A tyrosine on one of the target's helices stands out in this site, with side chains from two strands and a loop of the starting binder gathered around it. The target is a 4-vinyl reductase 4VR domain-containing protein from a Candidatus Helarchaeota archaeon, and the binder is a 79-residue minibinder. All structures and binding changes here come from computational modelling rather than measurement.

Target sequence: MEIFTGELPFIELKREDMLKVKWSRSILPIIYGYIMPMIKEKWGTEKGIVKLKEFGHRVMEDLLLYWTPKGNTIKKILQDTYKTHFFIKLHKIKEFKKETPRKWLVYDDNCILCWEGVEETEIHYCIALGGAIEFLLNSLNQSGYKNIPKVVVNTIASKARGDKLCTHEIIEVI

Starting binder: MDYFRFFFDDDDDDIPIEFSKDIDEEELAEALEELLEKLKKKLKKSKDPEKKKELRADIAVVKAILELLADDADDRRRR

A model of the two together, with the target as the first chain:
Amino acid sequence: MEIFTGELPFIELKREDMLKVKWSRSILPIIYGYIMPMIKEKWGTEKGIVKLKEFGHRVMEDLLLYWTPKGNTIKKILQDTYKTHFFIKLHKIKEFKKETPRKWLVYDDNCILCWEGVEETEIHYCIALGGAIEFLLNSLNQSGYKNIPKVVVNTIASKARGDKLCTHEIIEVI
Amino acid sequence: MDYFRFFFDDDDDDIPIEFSKDIDEEELAEALEELLEKLKKKLKKSKDPEKKKELRADIAVVKAILELLADDADDRRRR
């Protein structure tokens, strides 16, 4: 699918409308939209997923130079992170206390990367946010936060792929 | 041809950074380097803590994209 050739087939965005979008909240989706087809074309699906997670790691690594999230649990930390850097209130975090390894599901109904009408059948657009969450939590674990285990984060659903919610699965590494 | 424009806050009349949707990787990197420098200047000039947070987030994203583009160049050279 060619996302950047003329008008988008599923979105009637005029140039004037894009120029009116507030820069601080549109810069990430616009730039991200440019790199998604490039990543898929250059590296394919499997390696592209890795590159998108690495992108998320790099963004969060830089943000942590100037900021530390409030809270001492995964839920509170992610609520603060989403509010501070993603400019949205996180919809829901579900913890599976009886599972071994421990597991959380992060539900996002207003994902900043998954704008309406964009559909990607092979790659979840919001993998970069999953990568940012992964790096954040692992950094806090390494810093001695008792309630934050070492984790792997997998993005398992996204609005860009037609799901109701963007969903990131956080699994404790044991 | 479709173009994207970035406008910085209400207090500054910055020159928009525009690039074609058909921009190649080197042209994109050059446009993003220019954007990065303008964002850094705004951050240095800003006195609003909330605006500073937004600028730092934008800077982090632009830097990460430039690093990703550099990885692509390294991968191609090694092949």

The tyrosine is Y34. Nearby, the binder's second helix lies along a hydrophobic patch of the target that includes I31, I35, F55 and V59, bordered by charged residues such as K42, R58 and D62. Each variant is made from the parent, the best design so far, and its changes are carried forward only if it becomes the new parent.

The first variant, I65E, changes an isoleucine on the binder's second helix that rests against the target's I31, I35 and F55. The prediction classes it as strongly affinity-reducing. The model cannot place the binder reliably, probably because a carboxylate here would have to shed its water among side chains that offer no polar partner.

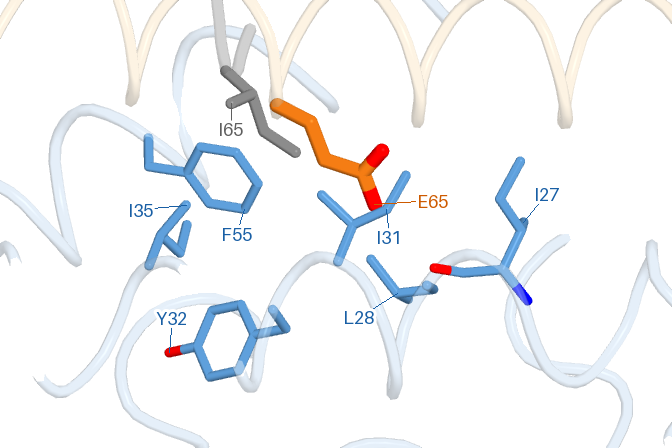
I65E, laid onto the parent's pose, is shown near the target's I31, I35 and F55, with the old side chain gray, the new one orange and target residues blue. Throughout, dashed lines are the polar contacts of just the one model drawn; the text counts only contacts that most of the models share.

R76E reverses a charge near the end of the same helix, where the arginine sits close to the target's positively charged K42. It leaves the binder about equally good in prediction. The glutamate finds no lasting partner, and as the pose shifts, the binder's D71 loses its salt bridge to the target's R58. Any relief from repulsion appears small or offset.

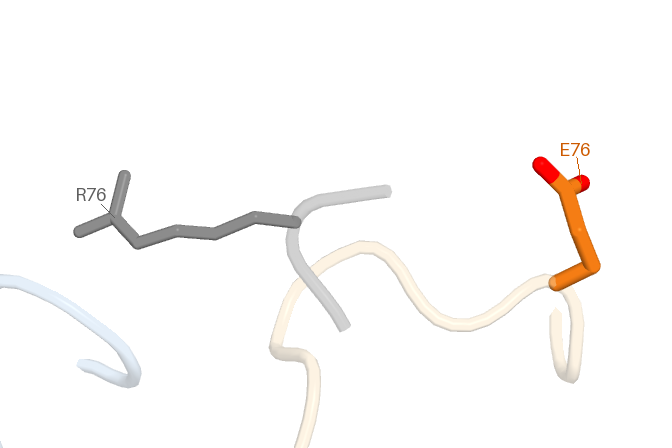
R76E is shown with the old binder laid onto the new pose and no target residue near enough to draw.

The next variant combines D9E, L35D, A60G and D75E. The binder's D9, in a loop, grazes the target's W23, and its L35, on the first helix, grazes I27 and I31. On the second helix, A60 nestles against the target's V59, D62 and L63, while D75 hydrogen-bonds to W43 and pairs with K47 and K51. Set against the parent, the variant's predicted binding is far inferior, and no dependable pose emerges. A charge replacing leucine or a glycine loosening a helix could be responsible, but no single change can be blamed.

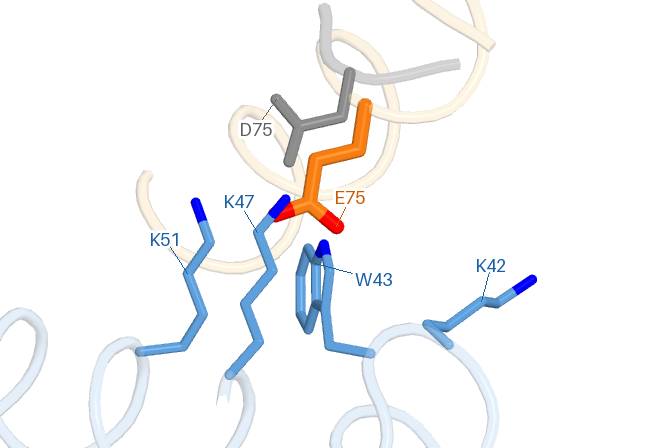
D75E, laid onto the parent's pose, is shown with the target's K42, W43, K47 and K51.

F4I replaces a phenylalanine on the binder's first strand that leans on the target's I30 and Y34. By the model, this is probably a neutral change. The isoleucine keeps I30 and trades Y34 for the target's F10, suggesting that an aliphatic side chain can stand in for the ring.

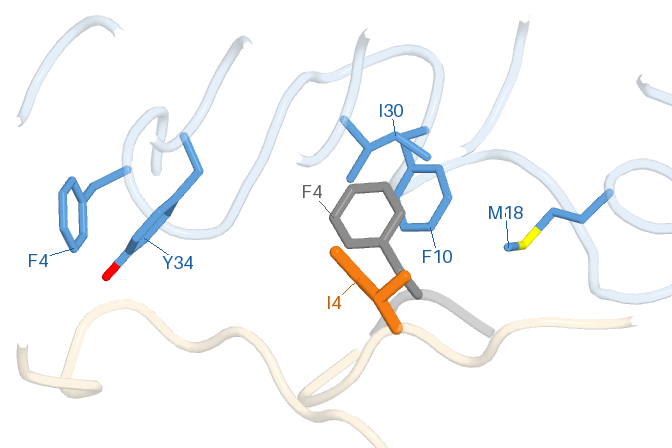
F4I is shown with the target's F4, F10, M18, I30 and Y34.

Further along that strand, F6R changes a ring that covers the target's I27, I30 and I31. Its computed classification is affinity-neutral. The arginine makes no persistent contact, and the shifted binder loses the contact of its A60 with the target's L63 and the bridge from its D71 to R58. The contacts do not explain why these losses cost so little.

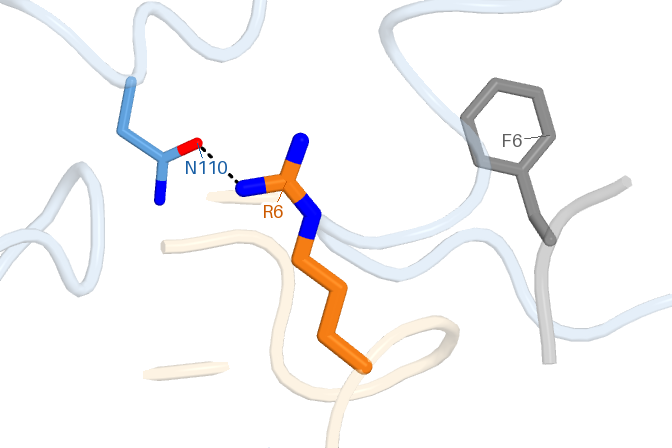
F6R is shown with the target's N110, the old binder laid onto the new pose.

F7W enlarges a binder loop residue that only brushes the target's W23. The change is expected to leave an equally good binder. After a shift in pose, the tryptophan skims the target's K22, which the binder's D9 now touches too. The larger ring seems to find no pocket to fill.

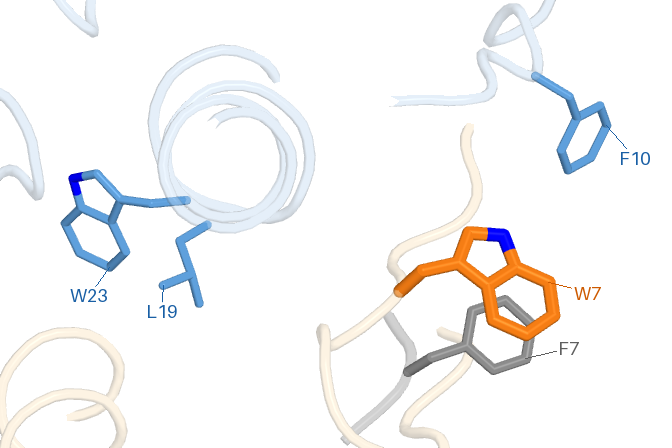
F7W is shown with the target's F10, L19 and W23.

A60F puts a ring in place of the second-helix alanine tucked against the target's V59, D62 and L63. Compared with the parent, its modelled binding is inferior. No trustworthy pose is found, and the likely reason is that the helix passes too close to the target here to accommodate a phenyl group.

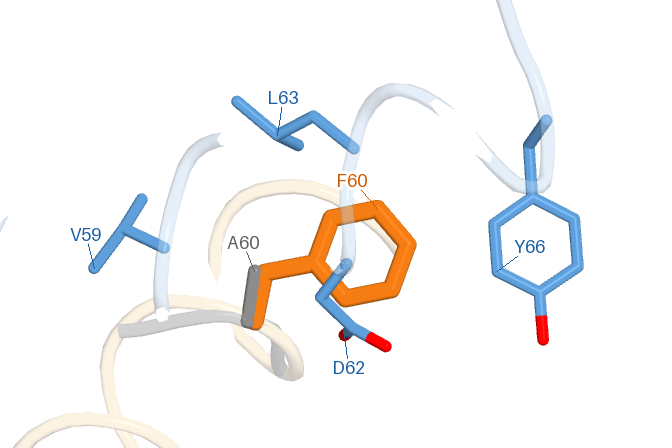
A60F, laid onto the parent's pose, is shown with the target's V59, D62, L63 and Y66.

L69V shortens a second-helix leucine that reaches the target's M38. The prediction is that this is probably neutral. The valine has no regular contact, and in the shifted pose the binder's E67 and D71 both lose interactions with the target's R58. The reach to M38 apparently contributes little in this parent.

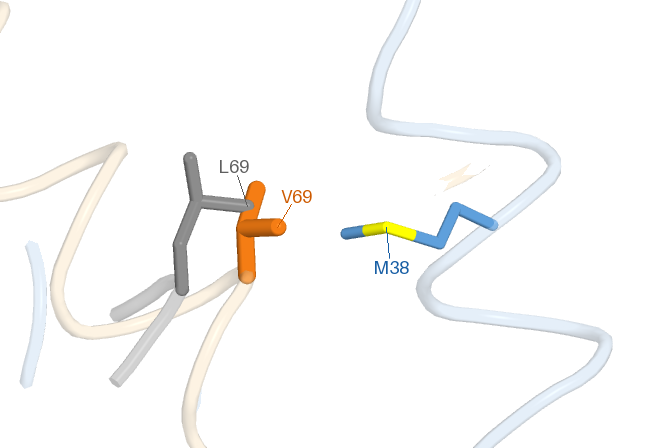
L69V is shown with the target's M38.

F8Y adds a hydroxyl to a binder loop phenylalanine lying against the target's W23. The model classes it as affinity-neutral. The tyrosine does not hold that contact, and the pose moves so that the binder's R76 no longer crowds the target's K42. Either both effects are minor or they cancel.

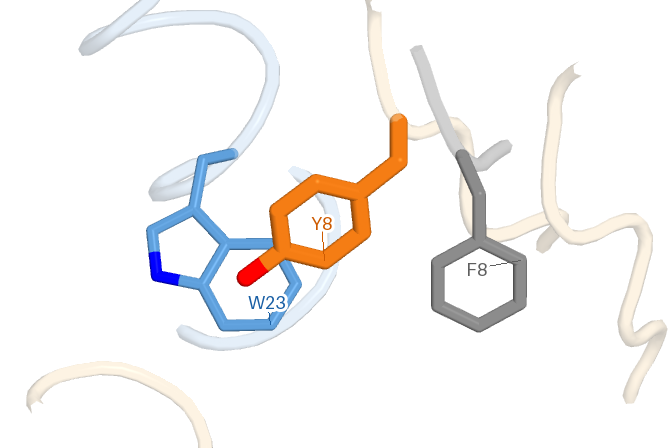
F8Y is shown with the target's W23.

I23P changes the residue touching the target's Y34 from the loop before the binder's first helix. It leaves a stronger binder in prediction and becomes the parent. Proline still meets Y34, but the pose shifts. The binder's L69 and D71 gain backbone hydrogen bonds with the target's K42, D71 replaces D72 against W43 while giving up R58, and the binder's R76 moves clear of K42. Proline restricts the backbone, so it may hold the loop in a shape that seats the binder better.

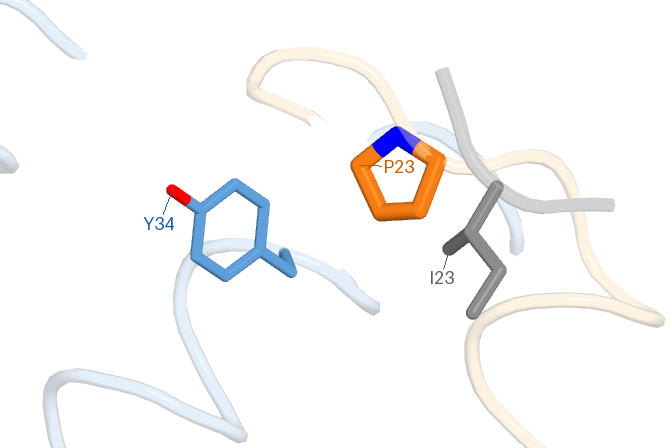
I23P is shown with the target's Y34.

A60N returns to the second-helix alanine, which in this parent touches the target's D62 and L63. Its predicted binding is essentially indistinguishable from the parent's. The asparagine touches only D62, and the binder shifts, gaining contacts with the target's W23 and I35 while losing some with I27, Y34 and V59. A modest polar side chain seems to fit where the bulkier phenylalanine may not.

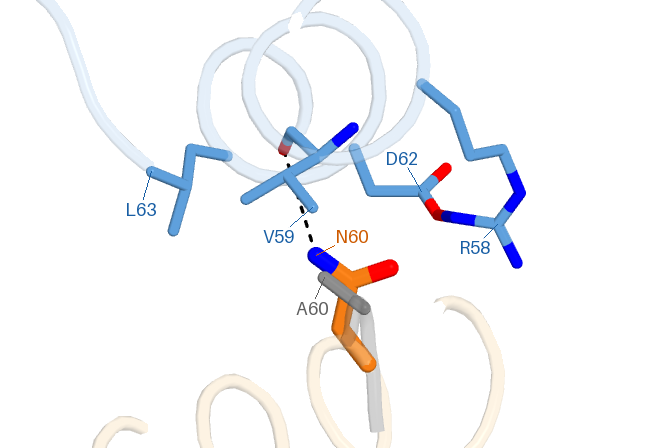
A60N is shown with the target's R58, V59, D62 and L63.

E67Y replaces a second-helix glutamate that forms a salt bridge with the target's R58. The model makes this probably a worse binder. The tyrosine lies against R58 but cannot pair with its charge, and among other rearrangements the binder's L69 loses its backbone hydrogen bond to the target's K42. Ring contact appears to be a poor substitute for the ion pair, though the shift may share the blame.

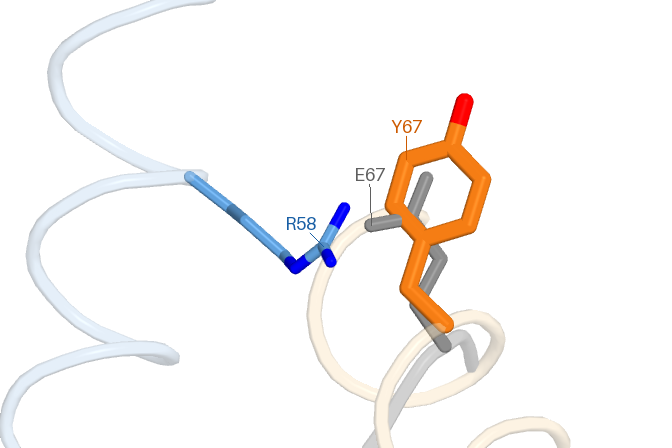
E67Y is shown with the target's R58.

I65M revisits the second-helix isoleucine set against the target's I31, I35 and F55. It is computed to be affinity-enhancing and becomes the parent. Methionine keeps those partners and also reaches the target's L28 and Y32, while the shifted pose lets the binder's D58 pair with the target's R25. A longer, flexible side chain probably fills this hollow better while staying nonpolar, unlike the earlier glutamate.

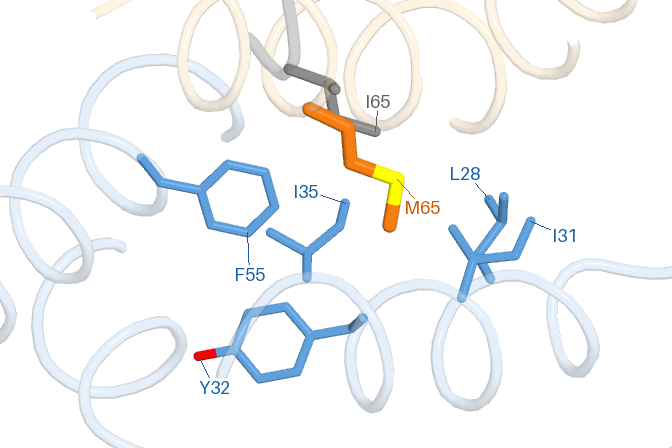
I65M is shown with the target's L28, I31, Y32, I35 and F55.

D74Q removes a charge from a second-helix position with no consistent target contact. It leaves predicted binding about as it was. The glutamine also stays clear of the target, which probably explains the tolerance, although the pose moves and the binder's E54 leaves the target's R25.

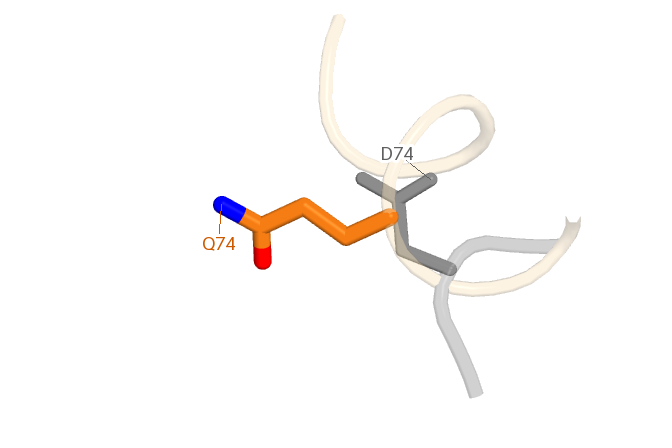
D74Q is shown with no target residue close enough to draw.

Another variant combines Y3I, A57L, L69I and D72A. The binder's Y3, on the first strand, just reaches the target's R15. On the second helix, A57 grazes the target's R25, L63 and H85, L69 touches I35 and makes a backbone hydrogen bond with K42, and D72 rests on K42. Set against the parent, its predicted binding is superior, and all four changes are kept. The binder's I3 has no stable contact, but L57 settles against the target's W23 and F87, I69 meets I35 and M38, and A72 touches M38 and W43 while bonding to K42 through the backbone. The shifted binder also gains a salt bridge from its E54 to the target's R15 and loses one from its E25 to K42. Added nonpolar contact is a plausible cause, but no change is isolated.

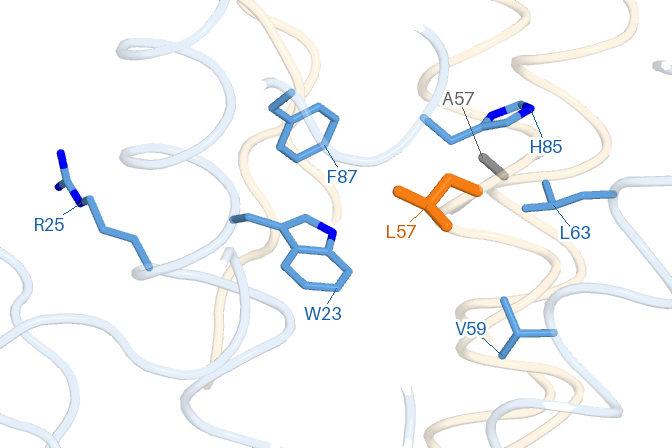
A57L is shown with the target's W23, R25, V59, L63, H85 and F87.

This is the best design of the run, carrying Y3I, I23P, A57L, I65M, L69I and D72A. It has a confidently modelled interface and is predicted to bind far better than the start.

Final binder: MDIFRFFFDDDDDDIPIEFSKDPDEEELAEALEELLEKLKKKLKKSKDPEKKKELRLDIAVVKAMLELIADAADDRRRR

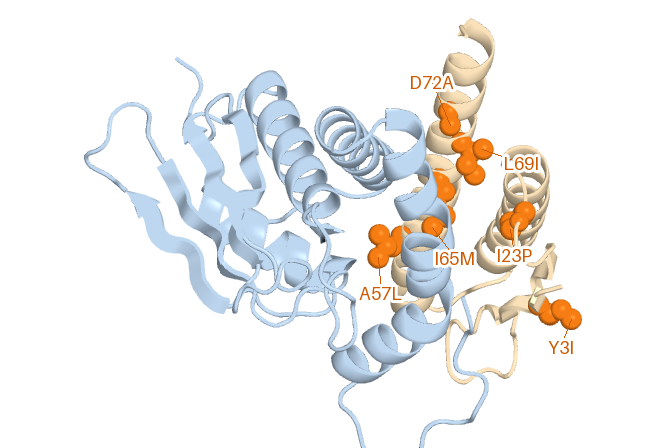
The final complex is shown with the target pale blue, the binder pale orange and the side chains that differ from the start as orange spheres.

The predictions favor a binder whose second helix carries the interface. Position 65 wants a nonpolar side chain against the target's I31, I35 and F55, with methionine preferred to isoleucine. Position 60, facing the target's V59, D62 and L63, takes alanine or asparagine, and position 67 does better with a glutamate pairing with R58 than with tyrosine. Off that helix, proline is favored at binder position 23, beside the target's Y34. Leucine at 57, isoleucine at 69 and alanine at 72 extend nonpolar contact toward the target's W23, F87, M38 and W43, but are supported only as a group, together with Y3I. Binder positions 4, 6, 7, 8, 74 and 76 tolerate the changes tried without a clear gain. The things to avoid are a negative charge in the hydrophobic patch, a bulky ring at position 60 and giving up the ion pair at position 67.